# Substitutions in a minibinder against nitrilotriacetate monooxygenase component B

The target is nitrilotriacetate monooxygenase component B, taken here as this sequence: MSAKRYYYEPADGHGLPHDPLNAIVGPRPIGWIASYDSHGNRNLAPYSFFNCFNYRPPIIGFASSGWKDSVQNILDTKEFVWNLATRELAEQMNETSASIPHGDDEFTRAGLTAVPGQKVKASRVAESPVNFECRLSQCIQLTSADGIAIDSWLVLGEVVAVHIDEALLIDGIYQTALAKPVLRAGGPSAYYTIDETQRFDLIRPDAR

The starting design is a helical minibinder of 78 residues: GPLDIDVTTPEGIEAFFQALQNIALAAGLSSEKRIEIFRYLYRQKKELERRLDEGASEEELRELQIATFERFAEMMAQ

The site on the target combines hydrophobic residues (W67, L75, C139, A149, W153), glutamines (Q72, Q141) and aspartates (D69, D76, D151). The binder initially meets it through position 25 on helix 1 and positions 34, 35, 38, 39, 42, 43 and 46 on helix 2. Throughout, names such as W67 belong to the target, while binder residues are given by position. All structures and binding outcomes here are computed predictions rather than measurements.

1. With R to V at position 39, the candidate is predicted to bind far more weakly than the starting design. Arginine lies against W67, Q72 and L75 and forms a salt bridge with D76. Valine still touches W67 and L75, but loses the salt bridge and the packing against Q72, suggesting that reach and polarity matter here.

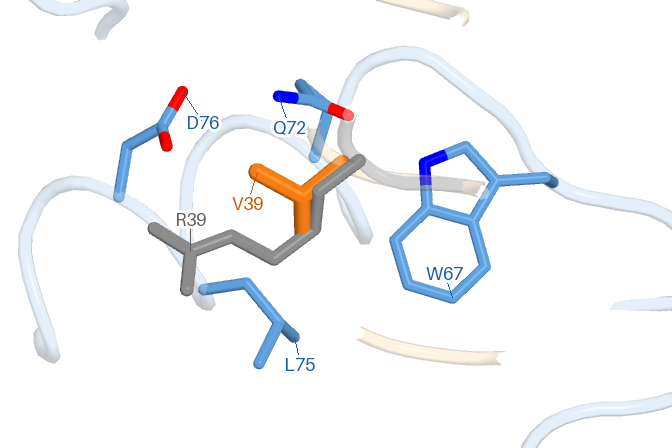
R to V at position 39, with the old side chain gray, the new one orange, and target W67, Q72, L75 and D76 blue. Here and below, any dashes link polar atoms that lie close in one sampled model; the text follows the consensus of the predictions, so the two can differ.

2. Y to K at position 42 is also predicted to bind far more weakly. Tyrosine rests against W67, D69 and Q72 and hydrogen-bonds to D69. Lysine could in principle pair with that aspartate, but it cannot be placed reliably, so blaming the missing ring is tentative.

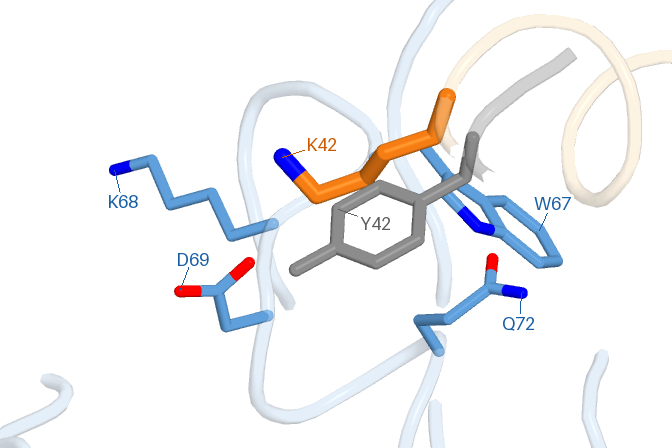
Y to K at position 42, beside target W67, K68, D69 and Q72.

3. Combining I to W at position 35 with R to Y at position 43 gives a candidate expected to bind much more weakly. Isoleucine nestles among W67, C139 and W153, and arginine pairs with D76. Crowding or lost charge could be responsible, but the new arrangement is too uncertain to tell.

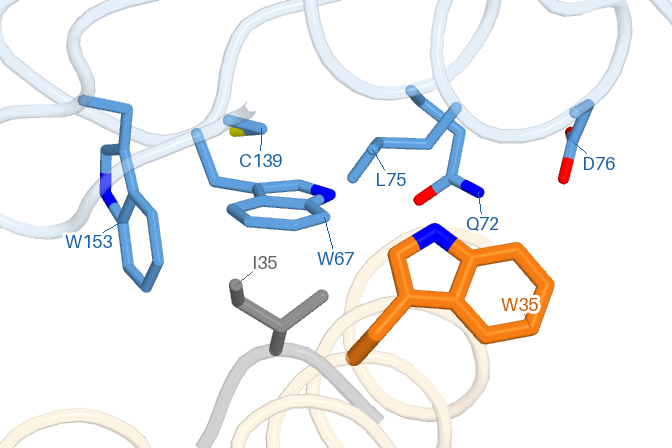
I to W at position 35, among target residues including W67, C139 and W153.

4. After Y to R at position 42, the design is predicted to bind more weakly. Arginine forms a salt bridge with D69, hydrogen-bonds to the W67 backbone and touches W67, K68 and Q72. These attractive contacts do not explain the decline, though a flexible chain may fit less well than tyrosine's rigid ring.

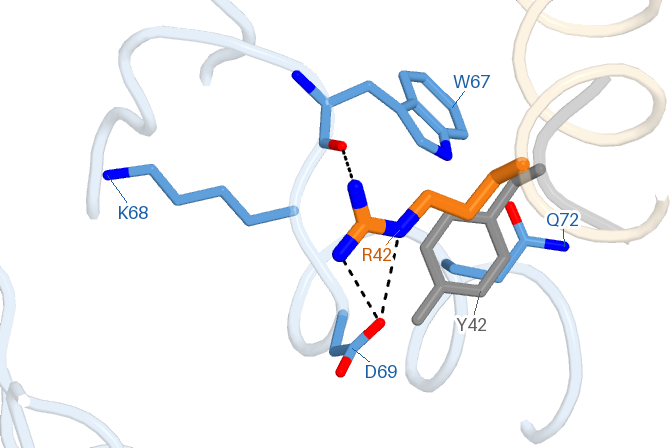
Y to R at position 42, near target W67, K68, D69 and Q72.

5. This candidate carries S to L at position 31 and R to L at position 43, and is predicted to bind far more weakly. On helix 2, position 31 now presses against Q141, which serine only grazes. Position 43 loses its D76 salt bridge, and position 39 loses contact with W67 and L75. Either substitution could be responsible.

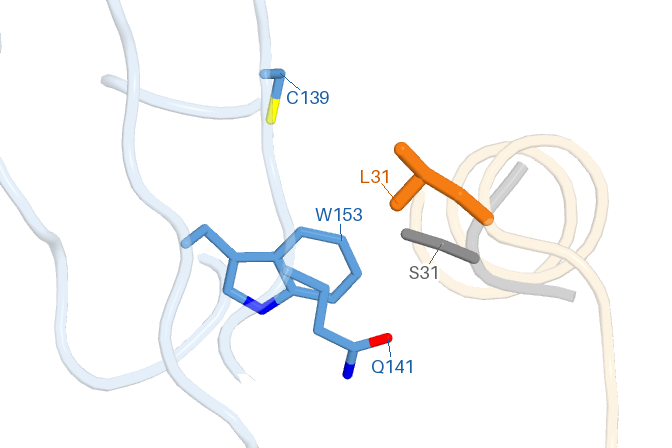
S to L at position 31, with target C139, Q141 and W153.

6. With F to I at position 17 and Q to K at position 18, the candidate is predicted to bind more tightly. Neither original helix 1 residue contacts the target consistently, nor does the isoleucine, but lysine gains a salt bridge with D151. That pairing is the likelier cause, although it is not tested alone. Both substitutions enter the best design so far.

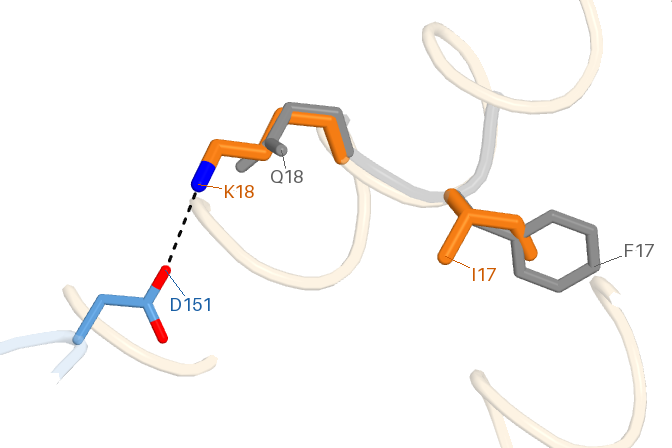
Q to K at position 18 and F to I at position 17, with target D151.

7. R to M at position 39, together with Y to M at position 42, is predicted to bind far more weakly than the best design so far. The methionines preserve much of the packing, but the D76 salt bridge and the hydrogen bonds to D69 disappear, and position 35 loses C139. Hydrophobic contact alone seems a poor match for this acidic stretch.

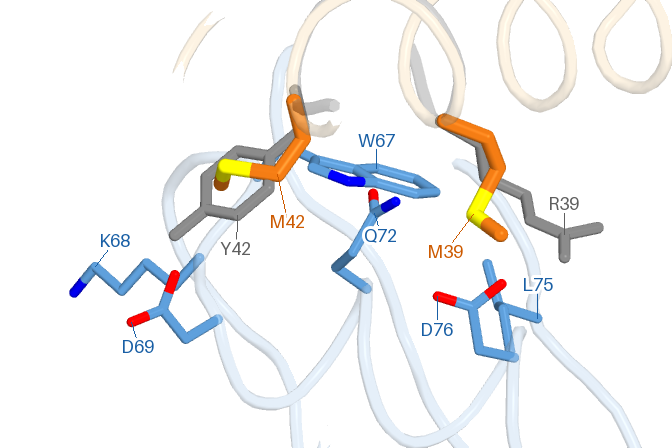
R to M at position 39 and Y to M at position 42, near target W67, D69, Q72 and D76.

8. R to S at position 34 yields a candidate predicted to bind more tightly, and it is carried forward. Serine keeps arginine's hydrogen bond to Q141 while giving up A149. Position 25 now touches A149 and position 31 hydrogen-bonds to the Q141 backbone, although position 39 loses a backbone hydrogen bond to Q72. A smaller side chain may let its neighbours settle closer.

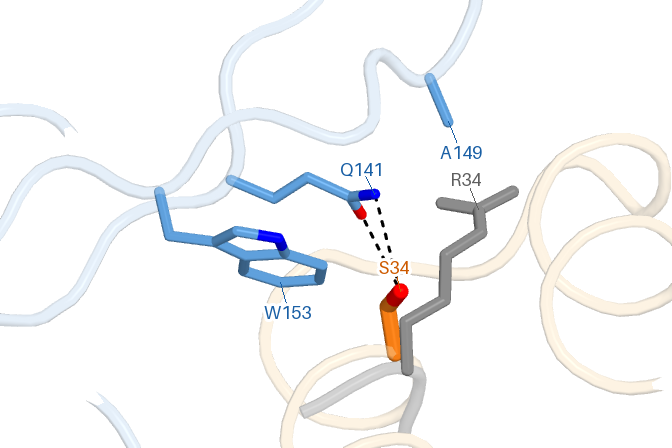
R to S at position 34, beside target Q141, A149 and W153.

9. Y to H at position 42 comes with E to A at position 58, and the design is predicted to bind more tightly. Histidine retains tyrosine's contacts, including the D69 hydrogen bond, and adds K68. Position 39 regains its backbone bond to Q72. Position 58, on helix 3, has no stable target contact either way, so the compact polar ring is a plausible but unproven cause. Both substitutions are kept.

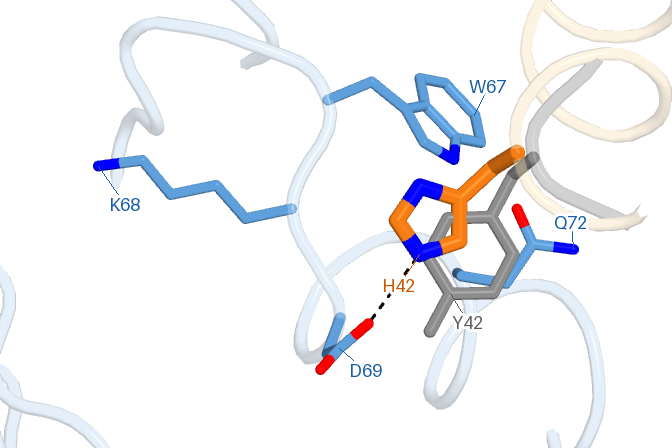
Y to H at position 42, with target W67, K68, D69 and Q72.

10. With L to F at position 25, the candidate is expected to bind more weakly. Leucine touches A149 and D151, whereas phenylalanine touches I150 and D151. Farther away, position 39 shifts its packing from Q72 to D76, and position 42 stops packing against D69. The larger ring may nudge the binder out of place.

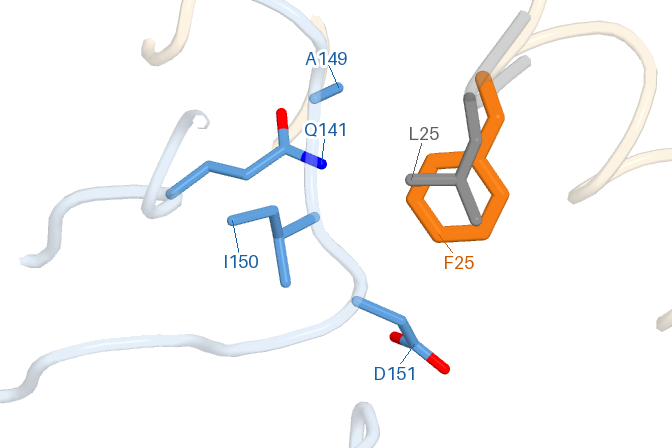
L to F at position 25, near target Q141, A149, I150 and D151.

11. A candidate with F to V at position 38 and D to E at position 53 is predicted to bind more weakly. Valine still meets W67 and W153, but probably covers less of them than phenylalanine does. Farther along helix 2, glutamate turns a glancing contact with H102 into packing and a hydrogen bond, without a net benefit for the pair.

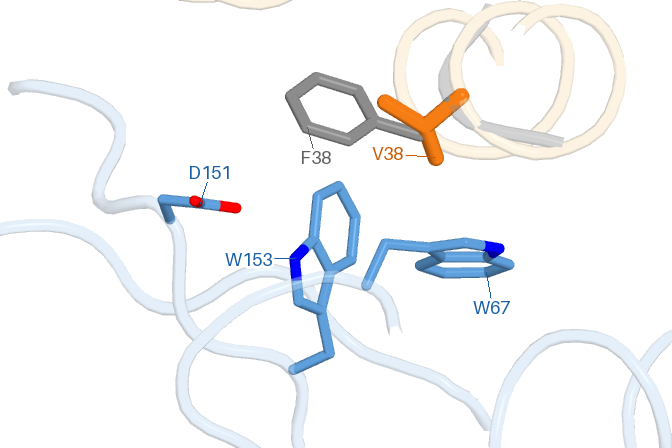
F to V at position 38, beside target W67, D151 and W153.

12. S to N at position 34 is predicted to bind about as tightly, so serine stays. Asparagine preserves the Q141 hydrogen bond and adds packing there, while position 42 gains a hydrogen bond to the W67 backbone. Either small polar residue appears to serve, and extra contacts need not bring improvement.

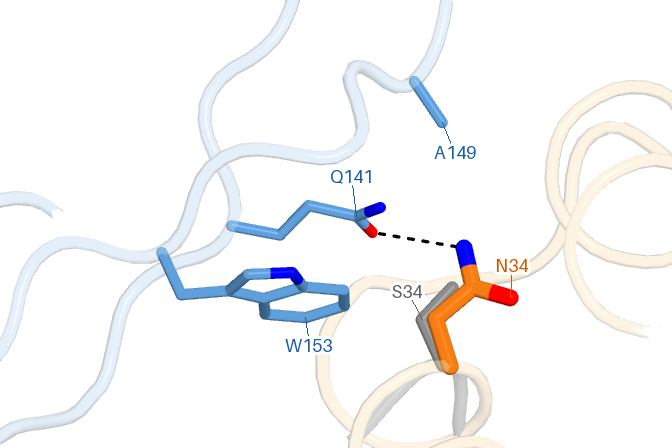
S to N at position 34, with target Q141, A149 and W153.

13. When S to F at position 31 accompanies R to G at position 50, the design is predicted to bind far more weakly. Phenylalanine trades serine's hydrogen bond for packing against C139, I140 and Q141, while position 35 loses C139 and position 39 stops packing against Q72. Position 50 has no lasting target contact, but glycine can destabilize a helix, so both substitutions are suspects.

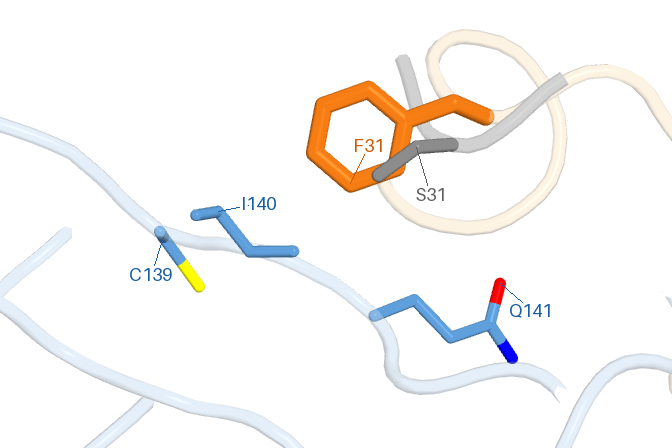
S to F at position 31, beside target C139, I140 and Q141.

14. R to E at position 50 leaves predicted binding essentially unchanged and is not kept. Neither side chain engages the target steadily, which probably explains why this spot on helix 2 tolerates a reversed charge. Whether it tolerates glycine remains open.

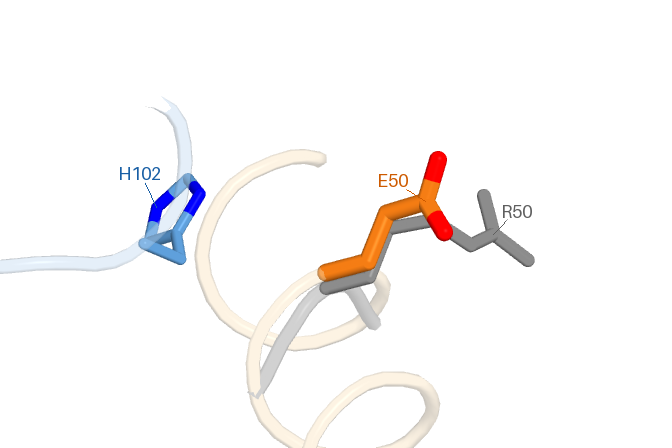
R to E at position 50, with target H102.

15. Pairing F to A at position 38 with R to Q at position 39 gives a design predicted to bind much more weakly. Alanine still touches W67 and W153, but offers only a methyl group. Glutamine keeps W67 and L75 while losing Q72 and the D76 salt bridge. Both losses plausibly contribute.

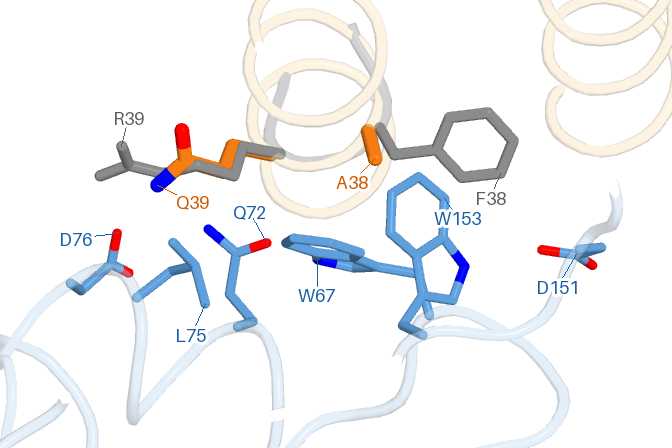
R to Q at position 39 and F to A at position 38, near target W67, Q72, D76 and W153.

16. With Q to M at position 21 and F to I at position 38, the candidate is predicted to bind far more weakly. Position 21, on helix 1, makes no consistent target contact before or after. Isoleucine still meets both tryptophans, but position 18 loses its D151 salt bridge, position 25 loses A149, and position 39 shifts toward L75 and D76. Either substitution might alter how the helices sit.

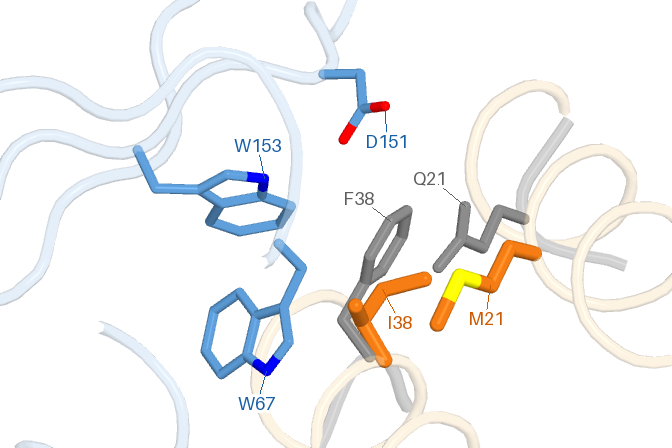
F to I at position 38 and Q to M at position 21, with target W67, D151 and W153.

17. L to V at position 25 plus R to H at position 39 is predicted to bind more weakly. Valine keeps A149 but no longer reaches D151. Histidine hydrogen-bonds to Q72 and D76, giving up L75 and the salt bridge. Those polar bonds may partly replace arginine's, though the paired substitutions prevent a firm conclusion.

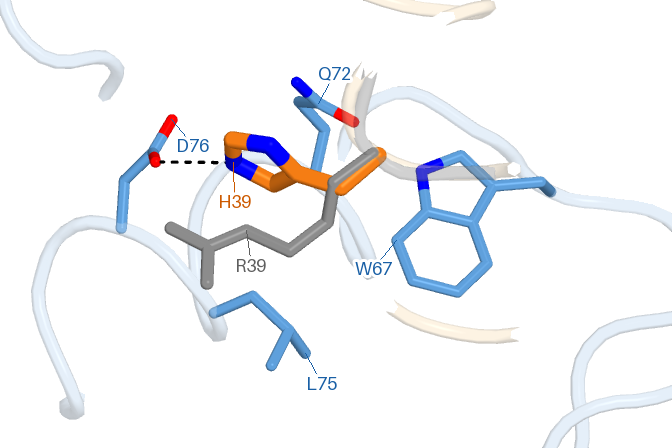
R to H at position 39, beside target W67, Q72, L75 and D76.

The best design overall is candidate 9, which has a confidently modelled interface and is predicted to bind far more tightly than the start. It carries F to I at position 17, Q to K at position 18, R to S at position 34, Y to H at position 42 and E to A at position 58.

Its sequence is: GPLDIDVTTPEGIEAFIKALQNIALAAGLSSEKSIEIFRYLHRQKKELERRLDEGASAEELRELQIATFERFAEMMAQ

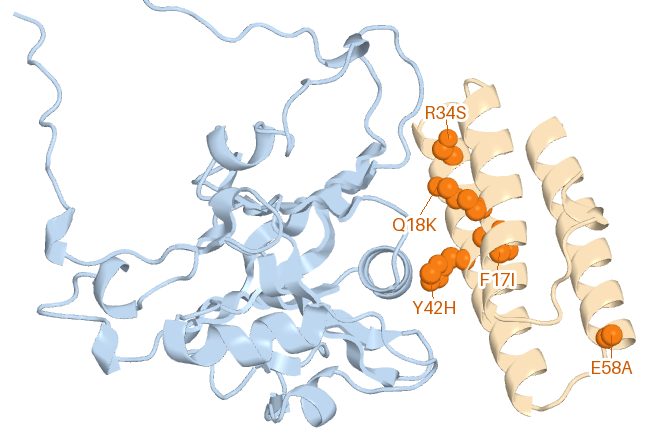
The final complex, with the target pale blue, the binder pale orange and side chains that differ from the start as orange spheres.

For this target, the predictions favor a hydrophobic centre on helix 2, with isoleucine at position 35 and phenylalanine at position 38 against W67 and W153. Around it, they favor partners for the aspartates: arginine at position 39 for D76, lysine at position 18 for D151, and a hydrogen-bonding ring such as histidine at position 42 for D69, which also pairs with the unvaried lysine at position 46. Small polar residues at positions 31 and 34 suit Q141, and leucine at position 25 spans A149 and D151.

The clearest things to avoid, each tested alone, are valine at position 39, lysine or arginine at position 42, phenylalanine at position 25 and arginine at position 34. With less certainty, because the substitutions come in pairs, the predictions also disfavor added bulk at positions 31 and 35, smaller aliphatic residues at position 38 and the loss of arginine at position 43.